The target was Imm2, an immunity protein from Streptomyces, though the sequence used may represent only one domain of it. Its binding site was a largely hydrophobic surface formed by several helices, bordered by loops and polar side chains.

Target sequence: MPVYSSLTRALAEALLDILWFIDGSEDEQMDPDDAVKLLEGVALLVNKLSSDQRNELINLLGTMAEAEADSARREILEGFPEGFGLLEGAV

The starting design was an 89-residue minibinder: SDSFLEELLEAAEEEEDSEEDEFIIELFIMLMYLLDKLIEIFEKKIKKDGDDDGDKKKRLKKLIKVLKEMREVLKVAAEYIREKMKEAQ

Backbone model:
């Protein structure tokens, strides 16, 4: 069974969908410089998380990745912790 | 929109794990940050597009309106969770 509430999963799914959109956007849809700055801002927010919150996010993303049928989305879920520096405190 | 808000508020009312509530607030903050920045980016894009009659401009304005409404919904839901956290202390 998932450890997390339906609310927590819904918020994480929304976050992933938005990040997926940003990562997959074409230059015509979004200026690459704006996309990079947006993702850097998320990384800053992730950096403010406590160790317990980092671990919770890593666990949640892992649970979502295990349930994800689409290989491209699963790769993003699996790559998110390293891409945003979550593993620096958990390695 | 209104359906998303109703689902969020119902889920927040069912949330009873206070440790998870602090984590949930951080997720709300990340989402609101993303929405605020997307709104800024798309408003800038509208100003830069030179098309005076484009359906693209109308659709982008609709998108911005939806993003602003979602941001308000998330704000309301996050405040509800914060009030529950204060009551649990």

All the structures and binding outcomes described here were computational predictions, and none was measured.

The binder laid its second helix along the site. Near one end, its F23 sat among target T8, Q53, E56, L57 and L60. In the middle, its L27, F28 and L31 gathered around target L11, and at the far end its F42 met target F21 and M30. Each candidate was built on the running best, initially this design, and compared with it.

The first candidate, E15S with E20Y, ranked about level with the start and was not kept. Binder E15, in a loop, had hydrogen-bonded to target S5, and E20, on helix 2, to S5 and T8. Their replacements only grazed the target around S6 and L7, while the binder's first helix gained contacts with target L7, L11 and A14. Either the hydrogen bonds were worth little or the new packing made up for them.

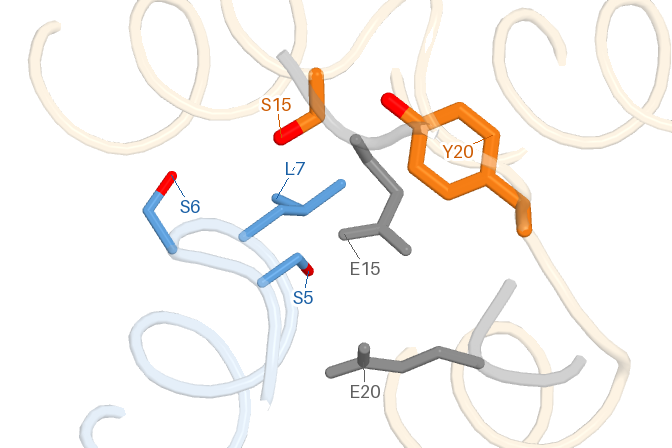
E20Y and E15S near target S5, S6 and L7, with the old binder laid onto the new pose, old side chains in gray, new ones in orange and target residues in blue. Throughout, dashed lines are the polar contacts of just the one model drawn; the discussion ignores those that don't recur across predictions.

With F23K and L35M, predicted affinity decreased sharply, and no reliable binding pose emerged. Binder L35 had only brushed target I18, whereas F23 had been nestled against target L57, L60 and their neighbors. Putting a charge in place of that ring seemed the likelier problem, although the two substitutions were not separated.

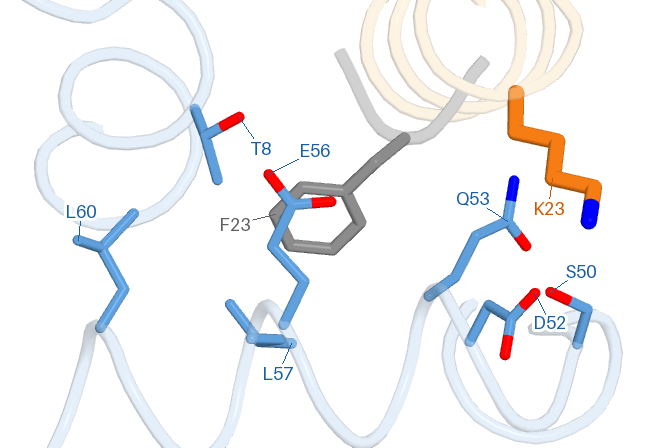
F23K with target T8, S50, D52, Q53, E56, L57 and L60.

E20D and I81L left the ranking essentially unchanged and were set aside. The shorter aspartate lost the hydrogen bonds to target S5 and T8 and lay near the like-charged target E56. On helix 3, either side chain at position 81 just reached target L7. Again, the hydrogen bonds from binder E20 looked dispensable.

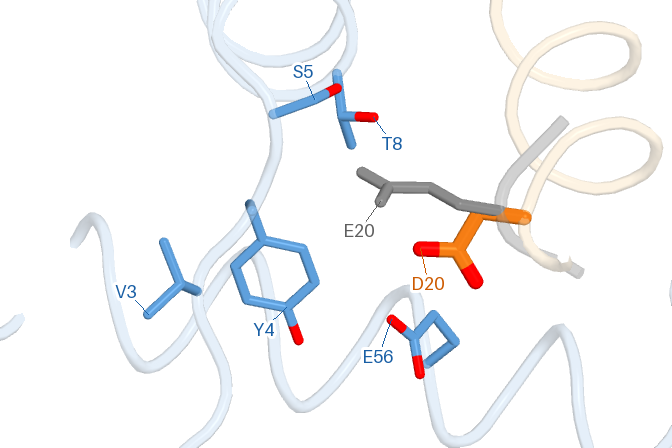
E20D beside target V3, Y4, S5, T8 and E56.

The candidate carrying Y33F and L38D was expected to be a much weaker binder. It could not be placed on the target with confidence. Binder Y33 had rested on target G41, V42 and L45, and binder L38 on the target's own L38. Phenylalanine preserves the ring, so I suspected the aspartate, which would be costly to bury against a leucine.

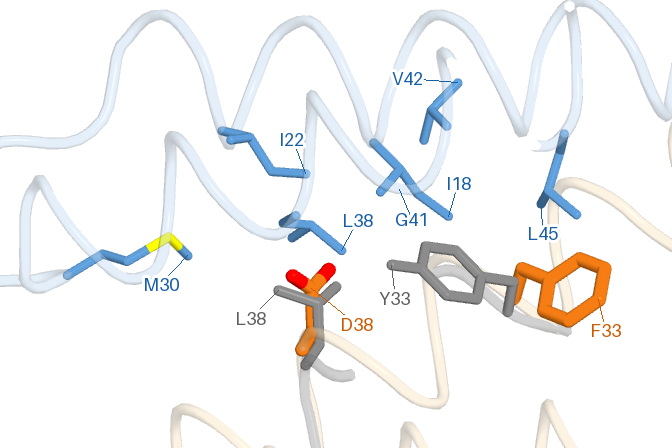
Y33F and L38D, laid onto the earlier design's pose, with target I18, I22, M30, L38, G41, V42 and L45.

Next came F28W and L74F, which together ranked lower. Binder F28 had leaned on target L11, but the tryptophan found no consistent contact. Binder F74, on helix 3, reached target A14, where the leucine had only skimmed target L11. The indole may have been too bulky for its place.

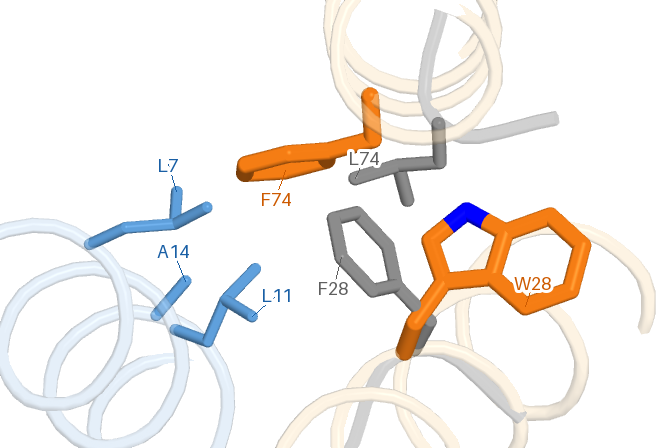
F28W and L74F near target L7, L11 and A14.

When F23T was paired with F42Y, predicted affinity decreased. Threonine was too short to do more than graze target T8, E56 and L60. The tyrosine kept only a light touch on target F21 and M30, which binder F42 had covered. Packing thus loosened at both ends of helix 2, and either loss could have mattered.

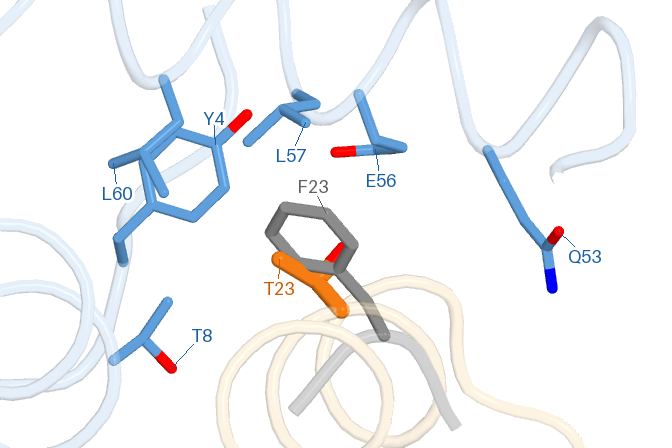
F23T among target Y4, T8, Q53, E56, L57 and L60.

M30I with K37R ranked higher and became the running best. Binder M30 had touched target L15, L45, V46 and L49, while isoleucine kept only L45. Arginine lay against target L38, as lysine had, and binder I81 settled onto target L7. These contacts did not readily explain the gain, and neither substitution could be credited alone.

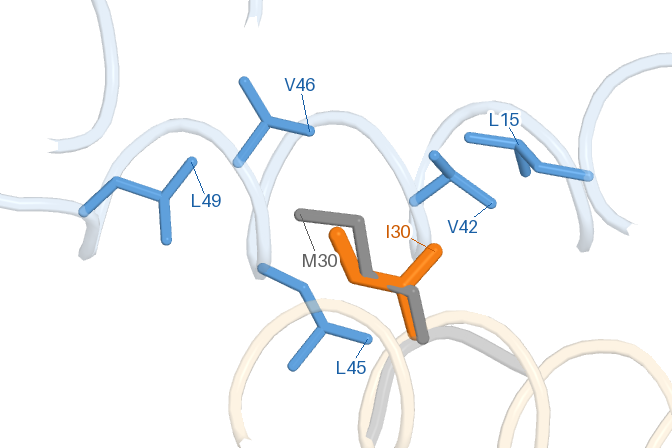
M30I with target L15, V42, L45, V46 and L49.

Adding F23L and F42N gave a design expected to be a weaker binder. The leucine held on to target T8 and L57 and picked up Y4, but lost Q53, E56 and L60. The asparagine left target F21 and M30 and only brushed Q29, as might be expected of a small polar residue at a greasy patch.

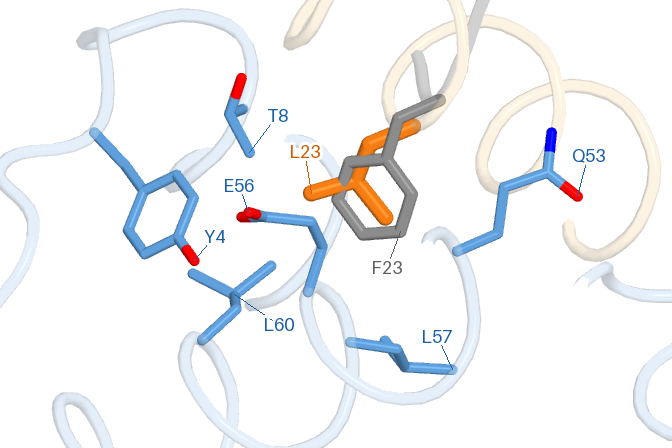
F23L against target Y4, T8, Q53, E56, L57 and L60.

Combining F23L with F28L instead made no real difference to predicted affinity, and the running best stayed. Binder L23 sat as in the previous candidate, and L28 retained target L11 while giving up L7. Leucine therefore seemed tolerable at both positions, which pointed to F42N as the main cause of the previous decrease.

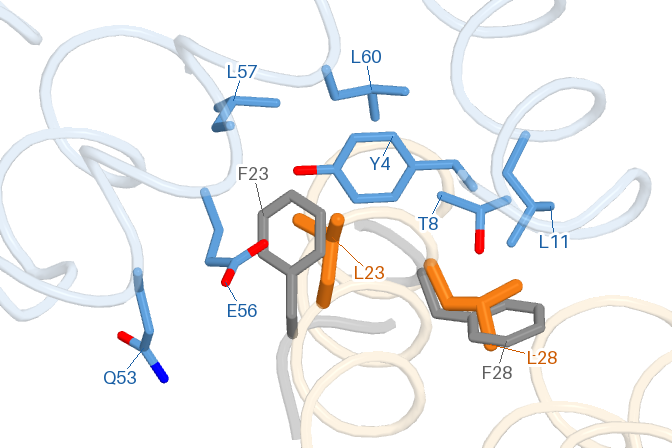
F23L and F28L with target Y4, T8, L11, Q53, E56, L57 and L60.

The pair E26L and L31K ranked far lower, with no dependable model of the complex. Binder E26 had lain against target L49, a plausible neighbor for a leucine. Binder L31, however, had been set among target L11, A14 and L15, where a lysine would probably find nothing to satisfy its charge.

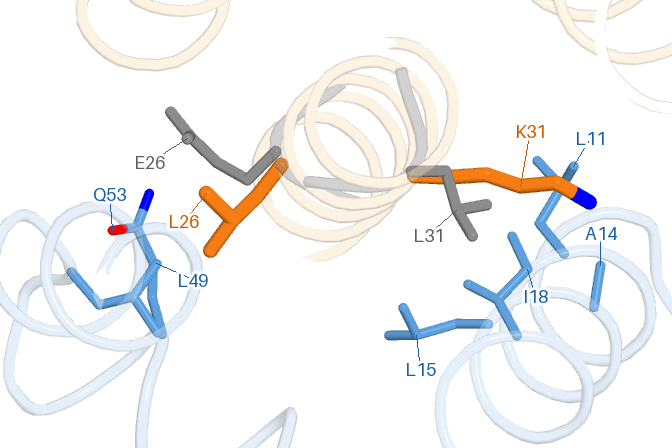
L31K and E26L near target L11, A14, L15, I18, L49 and Q53.

F23Y and L31M brought a large decrease in predicted affinity. The tyrosine kept most of the phenylalanine's neighbors but lost target L60, and the methionine shifted from target L11 toward I18. Side-chain hydrogen bonds to target S5 also vanished. These changes looked modest for such a drop, though an awkwardly buried hydroxyl might have contributed.

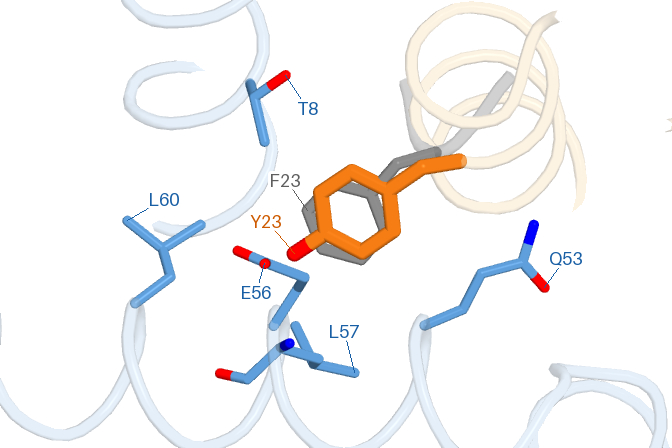
F23Y with target T8, Q53, E56, L57 and L60.

A candidate with F23Y and F28W was expected to be a far weaker binder. The tyrosine touched only target Q53 and E56, away from the leucines, while the tryptophan kept target L11 but lost L7. Both substitutions had now appeared in two lower-ranking candidates, suggesting that neither position welcomed a larger, more polar ring.

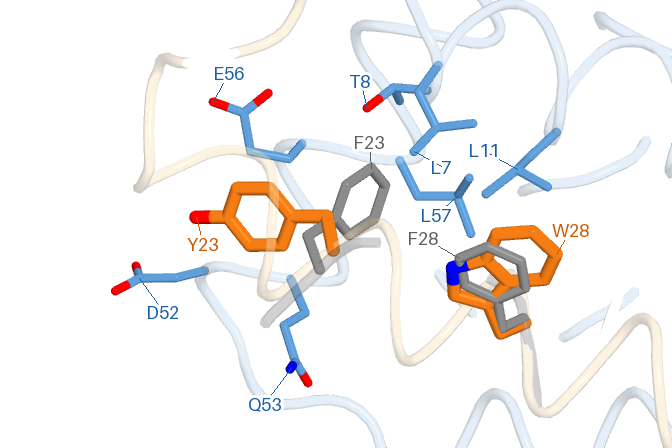
F23Y and F28W with target L7, T8, L11, D52, Q53, E56 and L57.

For L31V with L35M, the ranking fell. Valine reached only target L15, losing L11 and A14, whereas methionine preserved the contact with target I18. The shorter side chain at binder position 31 probably left a gap. Because this pose survived L35M, the earlier loss of the pose looked more likely to have come from F23K.

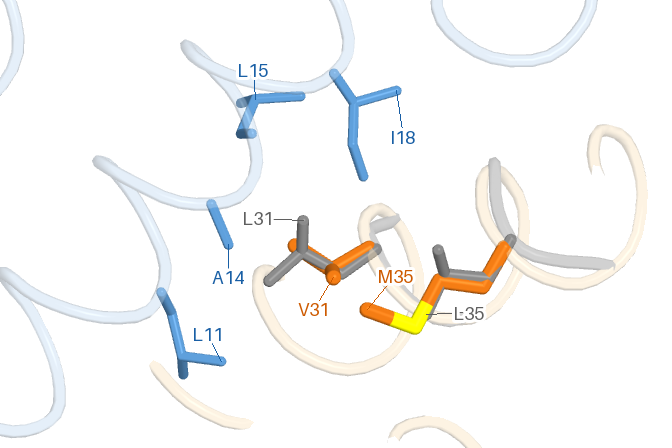
L31V and L35M beside target L11, A14, L15 and I18.

With A11L and K56L, predicted affinity increased, and both were carried forward. On helix 1, the leucine offered more surface to target S6 and L7 than alanine had. On helix 3, binder L56 met target Q29, where the lysine had made no lasting contact. Binder E7 also came against target Y4. Added packing at the edges of the site apparently outweighed the loss of hydrogen bonds to target S5.

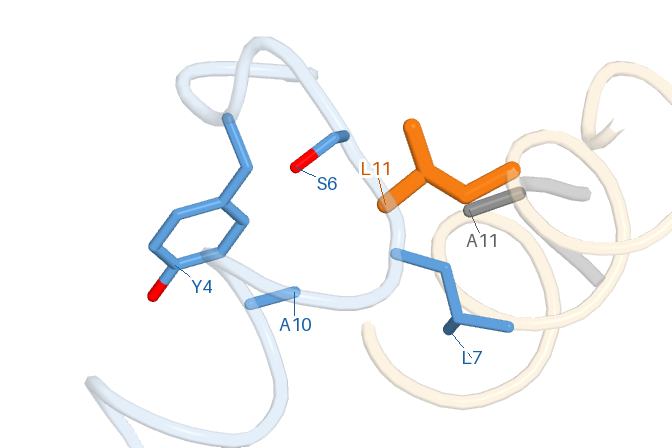
A11L near target Y4, S6, L7 and A10.

S3A and F4Y, near the binder's N-terminus, ranked higher and were adopted into the running best. Position 3 stayed clear of the target. The new tyrosine lightly touched target Y4, A10 and A14, which the phenylalanine had not steadily done, and binder M70 gained target A14. Alanine may also have steadied the helix, but the contacts offered only a thin explanation.

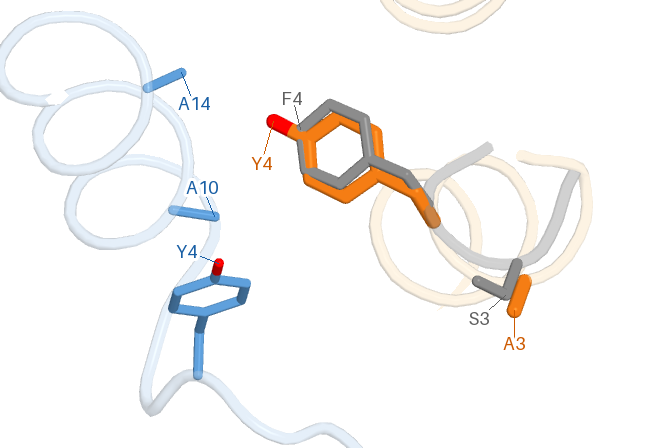
F4Y and S3A with target Y4, A10 and A14.

F23L together with L60H ranked far lower. The leucine now touched only target E56 and L57. The histidine, on helix 3, lay against target Q29 and hydrogen-bonded to its backbone, improving on the old glancing contact, but binder E7 lost target P2 and V3. Since F23L had been tolerated once, either the histidine or the changed background may have disturbed the fit.

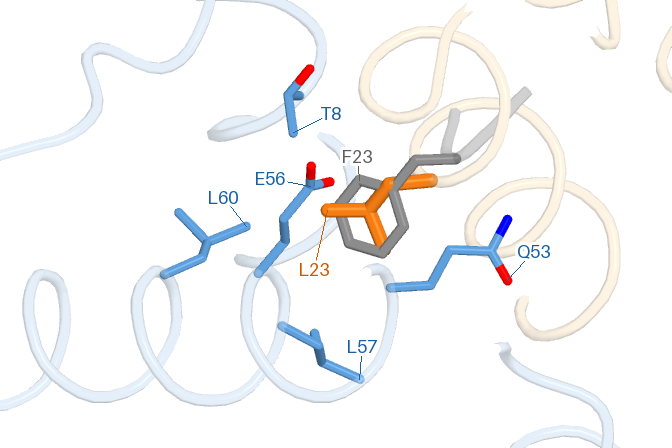
F23L beside target T8, Q53, E56, L57 and L60.

After E7M and E26M, predicted affinity decreased steeply. Binder E7 had lain along target P2, V3 and Y4 and hydrogen-bonded to the backbone of V3 and Y4. Methionine cannot match a carboxylate as an acceptor, and it made no stable contact. Binder L8 and L11 also lost contacts nearby, while M26 still met target L49. The likeliest cause was that helix 1 had lost its hold on the target's N-terminus.

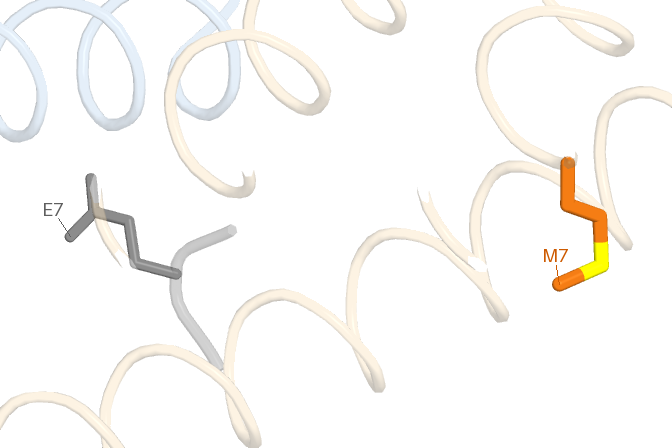
E7M, with the old binder laid onto the new pose and no target residue close enough to be drawn.

The best design overall carried S3A, F4Y, A11L, M30I, K37R and K56L. It ranked far higher than the start, and its interface was predicted with confidence.

Final sequence: SDAYLEELLELAEEEEDSEEDEFIIELFIILMYLLDRLIEIFEKKIKKDGDDDGDLKKRLKKLIKVLKEMREVLKVAAEYIREKMKEAQ

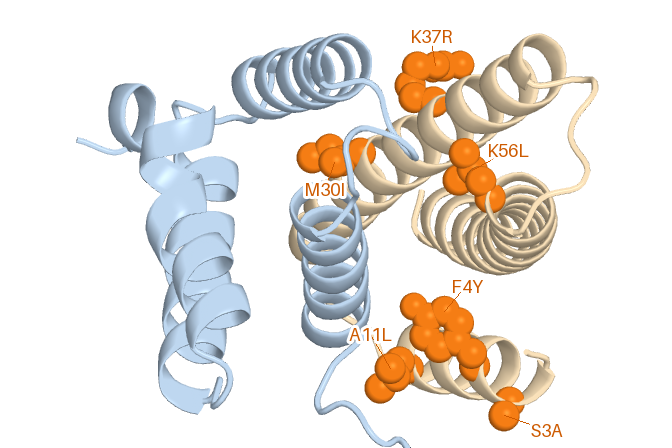
The final complex, with the target in pale blue, the binder in pale orange and side chains that differ from the start as orange spheres.

Taken together, the predictions favored a well-fitted hydrophobic stripe along binder helix 2, although the paired substitutions left each position's role an inference. Position 23 was best served by phenylalanine against target T8 and L57, with leucine tolerated in only one setting. Position 28 took phenylalanine or leucine against target L11, and position 31 favored leucine among target L11, A14 and L15. Farther along, the best design kept I30 and Y33 on target L45, L34 and L38 around target L38, and F42 on target F21 and M30.

At the edges, the predictions favored leucines at binder positions 11 and 56, and a glutamate at 7 to bind the target's N-terminal backbone. Hydrogen bonds to target S5 appeared expendable. The predictions argued against charges at binder positions 23, 31 and 38, smaller side chains such as threonine at 23, valine at 31 or asparagine at 42, tyrosine at 23 or 42, and tryptophan at 28.